# Fitting a helical minibinder to the caspase-1 CARD

An exposed leucine and isoleucine surrounded by charged side chains pose a double problem: a binder has to cover the greasy patch without stranding the nearby charges away from water. That was the site here, on the CARD domain of rat caspase-1.

Target sequence: MADKVLRAKRKQFINSVSVGTINGLLDELLEKRVLNQEEMDTIKLANITVMEKARDLCDHVTKKGPRASQMFITYICNEDCYLAEILELQS

Starting binder, 63 residues long: GFRRIVERQYRIVRFLIDRLYRRAQRVIEQGEGSREHSRRSRALRRMIRRLLRIRKKLRRLLQ

Folding the sequences together gives this model.
């Protein structure tokens, strides 16, 4: 299931993601109503560094379950192919 | 009225969150790797989280 994939790739995601991809993920997940505005603001504002934001974002989405996790993975595969390759998501 | 008071408090809380966030950025930039600056930035993050919870409560009152 997609949430198990995110758990397995958590460290690699945190260490490899760009701020641009984090912002794109936040916007996409808000638009798809996976996140509400309060959750997005918490991830953006309670976390200062890119790695902190990445950790909180990944953990939040993983907790929301397989559907949310799949949307996260799909976004990365479509919009950040370099990261998708690092995470081995397109095999 | 009540709604106007809550709206004002909401704006104040948003302003405070922004100010604390920017201060936290500077603390991290100035003392990256320092134990003292890590402690200061953690305290600022706790304050931000508390204010975000207050903001959430204020937003619910406006619905």
């Amino acid at each position: 299931m997609a949430d198990k994939v995110l758990r397995a790739k958590r460290k690699q995601f945190i260490n490899s993601v760009s701020v641009g991809t984090i912002n794109g993920l936040l916007d996409e997940l808000l638009e798809k109503r996976v996140l509400n505005q309060e959750e997005m603001d918490t991830i953006k504002l309670a976390n200062i560094t890119v790695m902190e934001k990445a950790r909180d974002l990944c953990d939040h989405v993983t907790k929301k379950g397989p559907r949310a996790s799949q949307m996260f993975i799909t976004y990365i595969c479509n919009e950040d192919c370099y990261l998708a390759e690092i995470l081995e998501l397109q095999s | 009225g009540f709604r106007r008071i809550v709206e004002r408090q909401y704006r104040i809380v948003r302003f405070l969150i922004d100010r604390l966030y920017r201060r936290a950025q500077r603390v991290i930039e100035q003392g990256e790797g320092s134990r003292e600056h890590s402690r200061r930035s953690r305290a600022l993050r706790r304050m931000i989280r508390r204010l975000l919870r207050i903001r959430k409560k204020l937003r619910r009152l406006l619905q």

The binder's first helix laid Ile17, Tyr21, Ala24, Gln25 and Ile28 across the patch formed by target Leu45 and Ile48. Its second helix added Ile48 and Leu52, along with arginines that paired with target Glu38, Asp41 and Glu52. All structures and changes in binding were computed, not measured.

## Round 1: Lys56Ala

In this binder, Lys56Ala was predicted to boost binding. The second-helix lysine had rested against target Glu38 without forming a salt bridge, and alanine kept that contact, suggesting that the long side chain was dispensable. Binder Leu52 took over from Arg55 in packing against target Asp41, while binder Ile17 left target Leu45. The substitution was kept.

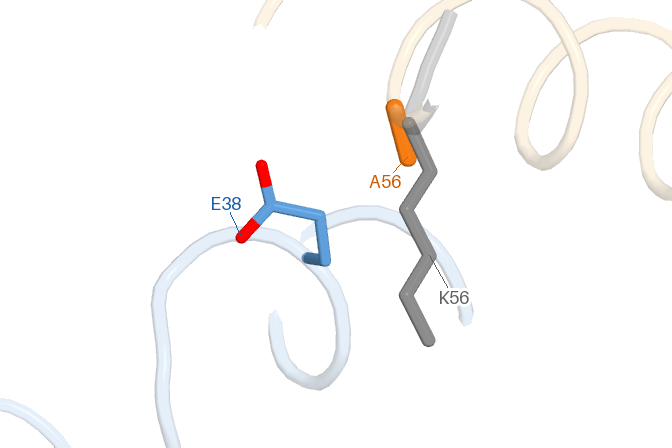
Lys56Ala beside target Glu38, with the old side chain in gray, the new one in orange and the target in blue. Each close-up shows one of several predicted models, with close polar atoms joined by dashes; some don't hold up in repeat predictions, and the text doesn't count them.

## Round 2: Tyr21Ile/Ile48Val

The Tyr21Ile/Ile48Val variant's modelled grip was far looser than before. Binder Tyr21 had covered target Leu45 and Ile48 and hydrogen-bonded to target Lys53, while binder Ile48 had met target Leu45 and Ala46. With both shortened, the binder could not be placed reliably, perhaps because too little remained to cover the patch. The pair was dropped.

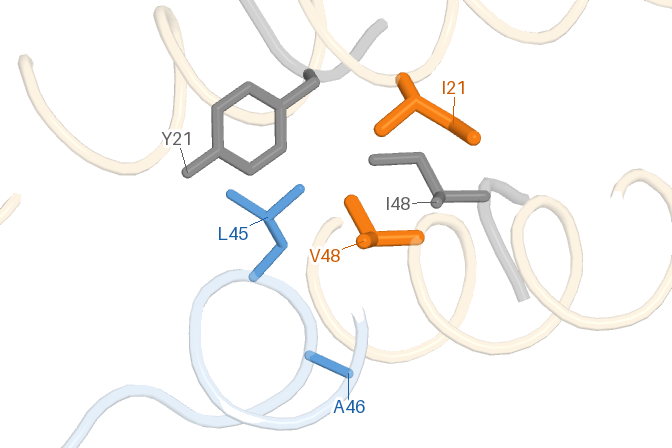
Tyr21Ile/Ile48Val with target Leu45 and Ala46, the old binder overlaid on the new pose.

## Round 3: Tyr21Glu

Taken alone, Tyr21Glu was expected to bind far less tightly than the best design so far, and it was discarded. No convincing complex emerged. Replacing the aromatic ring with a carboxylate would put a charge against target Leu45 and Ile48, a cost that probably outweighed any attraction to target Lys53.

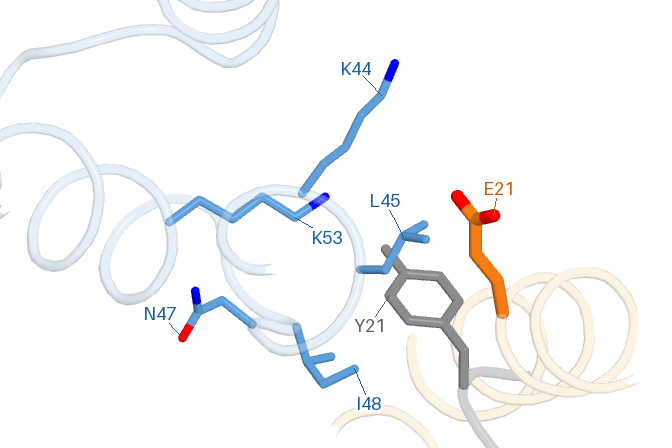
Tyr21Glu with target Leu45, Ile48 and Lys53.

## Round 4: Ile28Leu

Ile28Leu left predicted binding essentially unaltered. Both isomers touched target Ile48 from the first helix, so the position of the branch seemed to matter little. The binder retained Ile28.

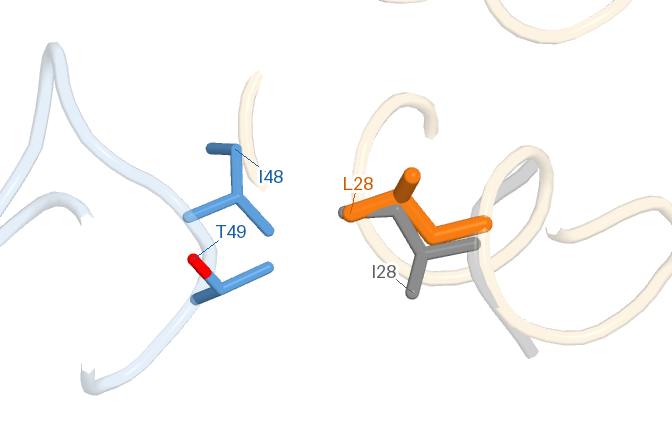
Ile28Leu beside target Ile48 and Thr49.

## Round 5: Arg49Val

The Arg49Val variant's computed grip was about the same as before. The second-helix arginine had leaned on target Ala46, which valine only grazed, while binder Ile17 regained target Leu45. The arginine had no salt bridge to lose, which may explain the tolerance. The substitution was not adopted.

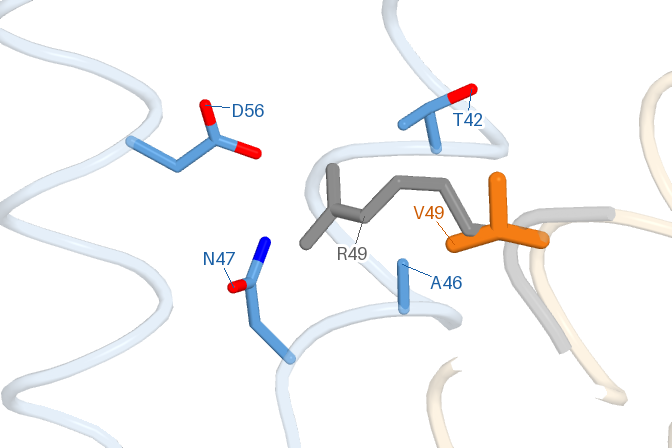
Arg49Val with target Thr42, Ala46, Asn47 and Asp56.

## Round 6: Arg49Ile/Leu52Glu

Arg49Ile/Leu52Glu was predicted to bind much less tightly than the best design so far, and was set aside. Binder Leu52 had nestled against target Asp41, Thr42 and Leu45, but the variant had no dependable pose. Since position 49 had tolerated valine, the likelier cause was a glutamate facing both an acid and a leucine, though neither substitution was tested alone.

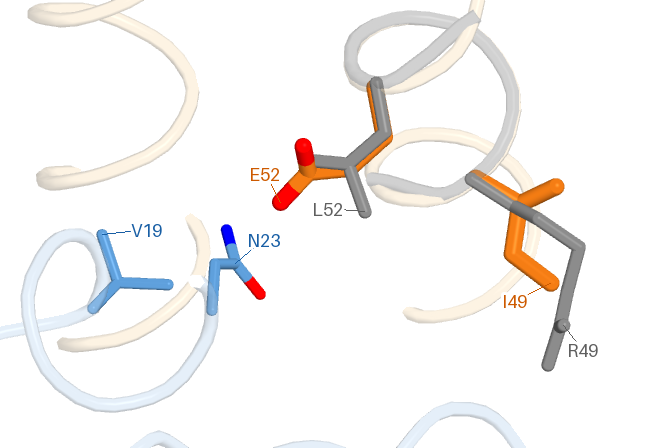
Arg49Ile/Leu52Glu with target Val19 and Asn23, the old binder overlaid on the new pose.

## Round 7: Tyr21Glu/Arg45Gln/Arg59His

Tyr21Glu/Arg45Gln/Arg59His sharply reduced predicted binding and was rejected. The binder's placement became uncertain. Glutamine lacked the charge behind binder Arg45's salt bridge to target Glu52, whereas binder Arg59 had by now been only brushing the target. Tyr21Glu had caused a large loss by itself, so the other two could not be judged.

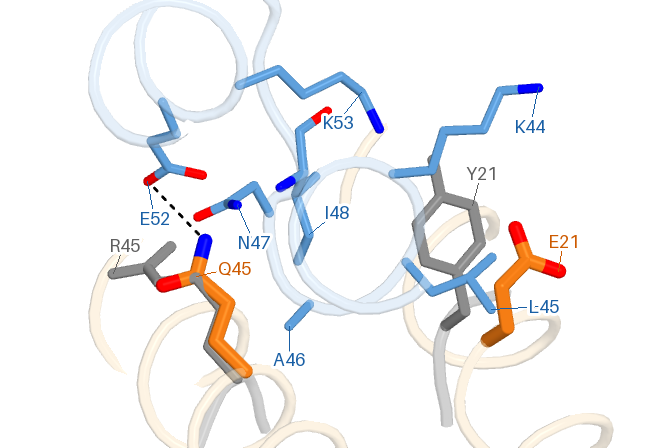
Tyr21Glu and Arg45Gln with target Leu45, Ile48, Glu52 and Lys53.

## Round 8: His37Ala/Arg45Lys

The His37Ala/Arg45Lys variant's modelled grip was far tighter than before, and both substitutions were carried forward. Binder Lys45 did what arginine had done, lying against target Ala46 and Ile48 and pairing with target Glu52. Position 37, earlier in the second helix, made no lasting target contact in either form. Alanine generally favors helices, which might have helped, but the contacts neither explained the gain nor assigned it to one substitution.

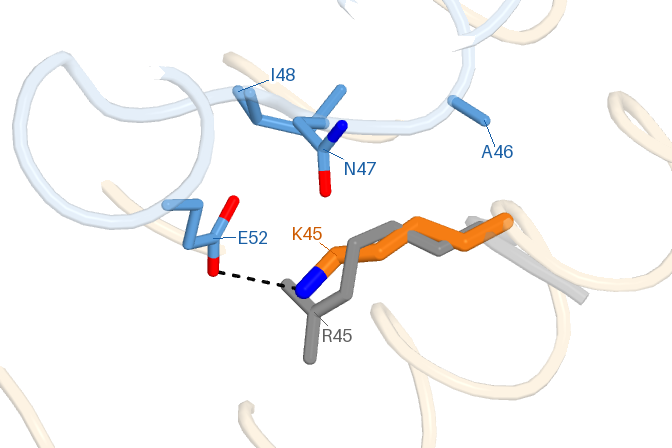
Arg45Lys with target Ala46, Asn47, Ile48 and Glu52.

## Round 9: Ala24Pro/Leu52Phe/Arg55Glu

Ala24Pro/Leu52Phe/Arg55Glu was expected to bind far more weakly than the best design so far. It gave no trustworthy complex and was dropped. Each change offered a possible reason: proline could kink the first helix where it met target Ile48, phenylalanine could crowd target Asp41 and Leu45, and glutamate would turn the salt bridge with target Asp41 into a repulsion.

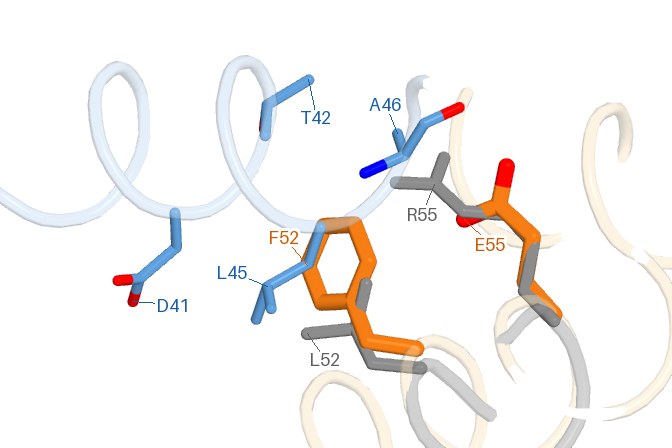
Leu52Phe and Arg55Glu with target Asp41, Thr42, Leu45 and Ala46, the old binder overlaid on the new pose.

## Round 10: Gly1Ser/Arg40Glu/Arg55Lys

Gly1Ser/Arg40Glu/Arg55Lys improved predicted binding, and all three were kept. Binder Lys55 preserved the salt bridge to target Asp41, while positions 1 and 40 had no persistent target contact before or after. Glu40 might have eased repulsion within the arginine-rich second helix, but the contacts gave no reason for the improvement.

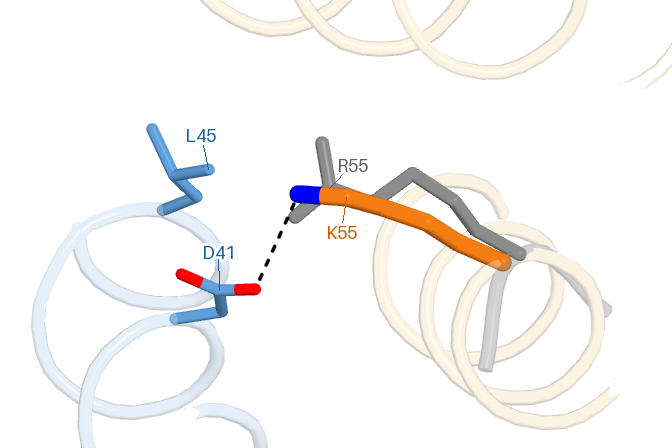
Arg55Lys beside target Asp41 and Leu45.

## Round 11: Ile5Arg/Phe15Arg/Arg35Glu

The Ile5Arg/Phe15Arg/Arg35Glu variant's computed hold was neither clearly tighter nor looser than before. None of these positions engaged the target steadily, which probably explained why such drastic changes in chemistry mattered so little. They were not carried forward.

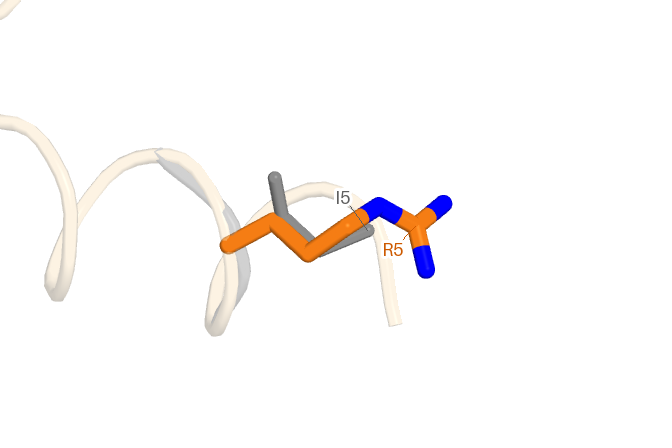
Ile5Arg, with no target residue close enough to draw.

## Round 12: Ala24Tyr/Arg49His

Ala24Tyr/Arg49His was predicted to bind much less tightly than the best design so far, and was discarded. Binder Ala24 had sat against target Ile48, and binder Arg49 against target Ala46, but the variant found no reliable docking position. A tyrosine may not have fitted where a methyl group had been, although the histidine could also have contributed.

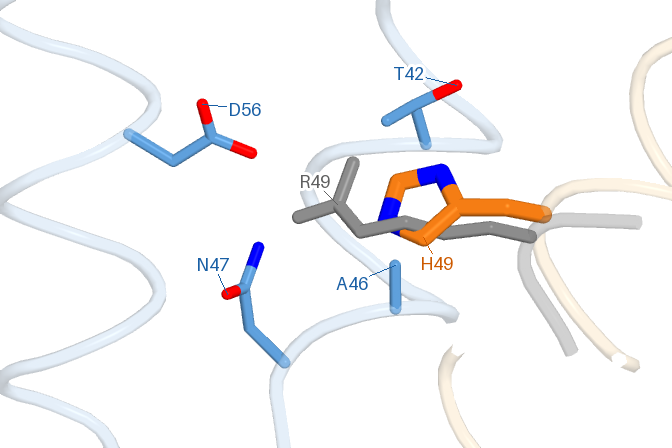
Arg49His with target Thr42, Ala46, Asn47 and Asp56.

## Round 13: Tyr21Leu/Arg59His

In this binder, Tyr21Leu/Arg59His greatly reduced modelled binding and was rejected. Leucine still reached target Leu45 and Ile48 but could not hydrogen-bond to target Lys53. Packing also slipped elsewhere: binder Ile28 lost target Thr49, binder Lys45 lost target Ile48, and binder Ile48 lost target Leu45. Position 59 gave up only a glancing touch on target Gln37 and Glu38. This suggested that hydrophobicity alone was not enough at position 21, though the histidine's share remained unknown.

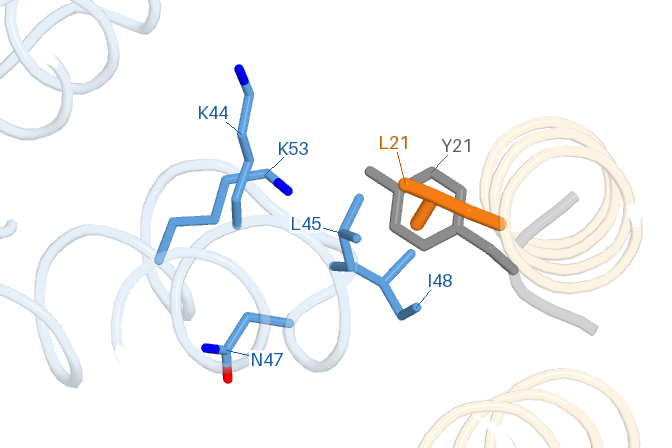
Tyr21Leu with target Leu45, Ile48 and Lys53.

## Round 14: Ile28Gln/Lys55Arg/Arg59Tyr

The Ile28Gln/Lys55Arg/Arg59Tyr variant's predicted grip was looser than before, so it was set aside. Binder Gln28 still met target Ile48 and Thr49, and binder Arg55 still paired with target Asp41. Binder Tyr59 found no steady partner, and binder Ile17 lost target Leu45. A polar amide may have suited the greasy patch less well, but the three effects could not be separated.

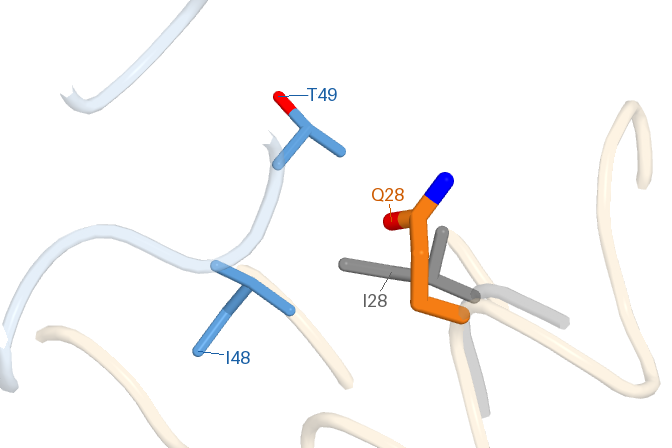
Ile28Gln beside target Ile48 and Thr49.

## Round 15: Gln25Trp/Leu52Trp

Gln25Trp/Leu52Trp was expected to bind far less tightly than the best design so far. Binder Gln25 had lain against target Ile48, and binder Leu52 against target Asp41 and Leu45. With two bulky indoles in their place, no credible pose appeared, plausibly because the helices could no longer approach the patch. The pair was dropped.

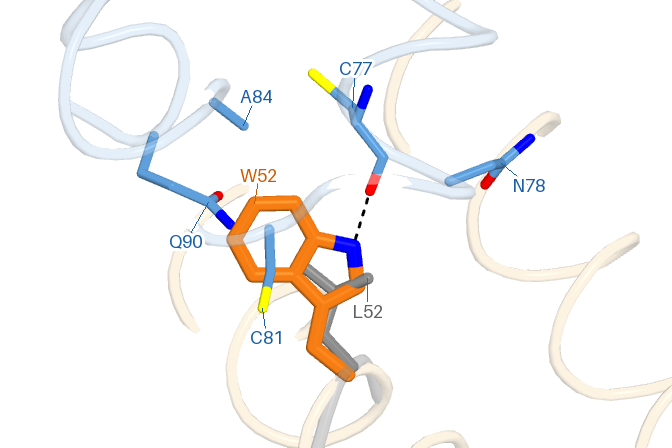
Leu52Trp with target Cys77, Asn78, Cys81, Ala84 and Gln90, the old binder overlaid on the new pose.

## The resulting design

The best design overall came from round 10. It carried Gly1Ser/His37Ala/Arg40Glu/Arg45Lys/Arg55Lys/Lys56Ala and was predicted to bind far better than the starting binder, with a confidently modelled interface.

Final sequence: SFRRIVERQYRIVRFLIDRLYRRAQRVIEQGEGSREASRESRALKRMIRRLLRIKAKLRRLLQ

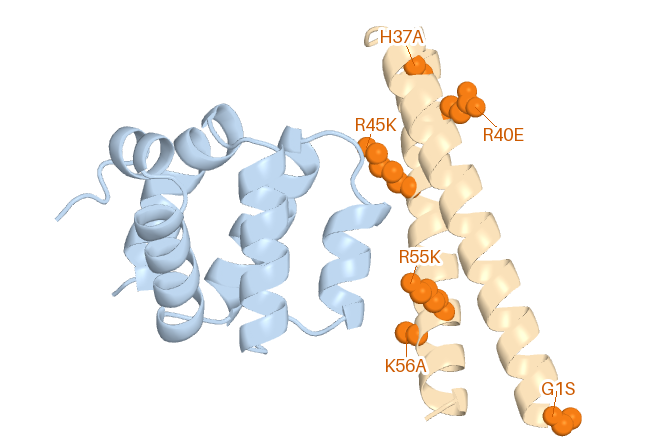
The final complex, with the target in pale blue, the binder in pale orange and side chains that differ from the start as orange spheres.

## What this target wants from a binder

The predictions favored a close-fitting cover over target Leu45 and Ile48. Binder Ile17, Ile48 and Leu52 surrounded the leucine, while binder Ala24, Gln25 and Ile28 surrounded the isoleucine. Binder Tyr21 spanned both and added a hydrogen bond to target Lys53, and every variant that replaced it fared far worse. The favored designs also kept a small residue at 24 and leucine at 52, though the evidence came from combined substitutions. Position 28 accepted isoleucine or leucine, and position 49 arginine or valine.

Around that core, the predictions favored positive charges facing the target's acids: binder Lys45 with target Glu52, binder Lys55 with target Asp41 and, in the final model, binder Arg60 with target Glu38. At position 56, where lysine had formed no salt bridge, alanine did better.

The clearest thing to avoid was an acid at binder position 21. With less certainty, the predictions also argued against acids at 52 or 55, proline at 24, a polar residue at 28, and large aromatic rings at 24, 25 or 52.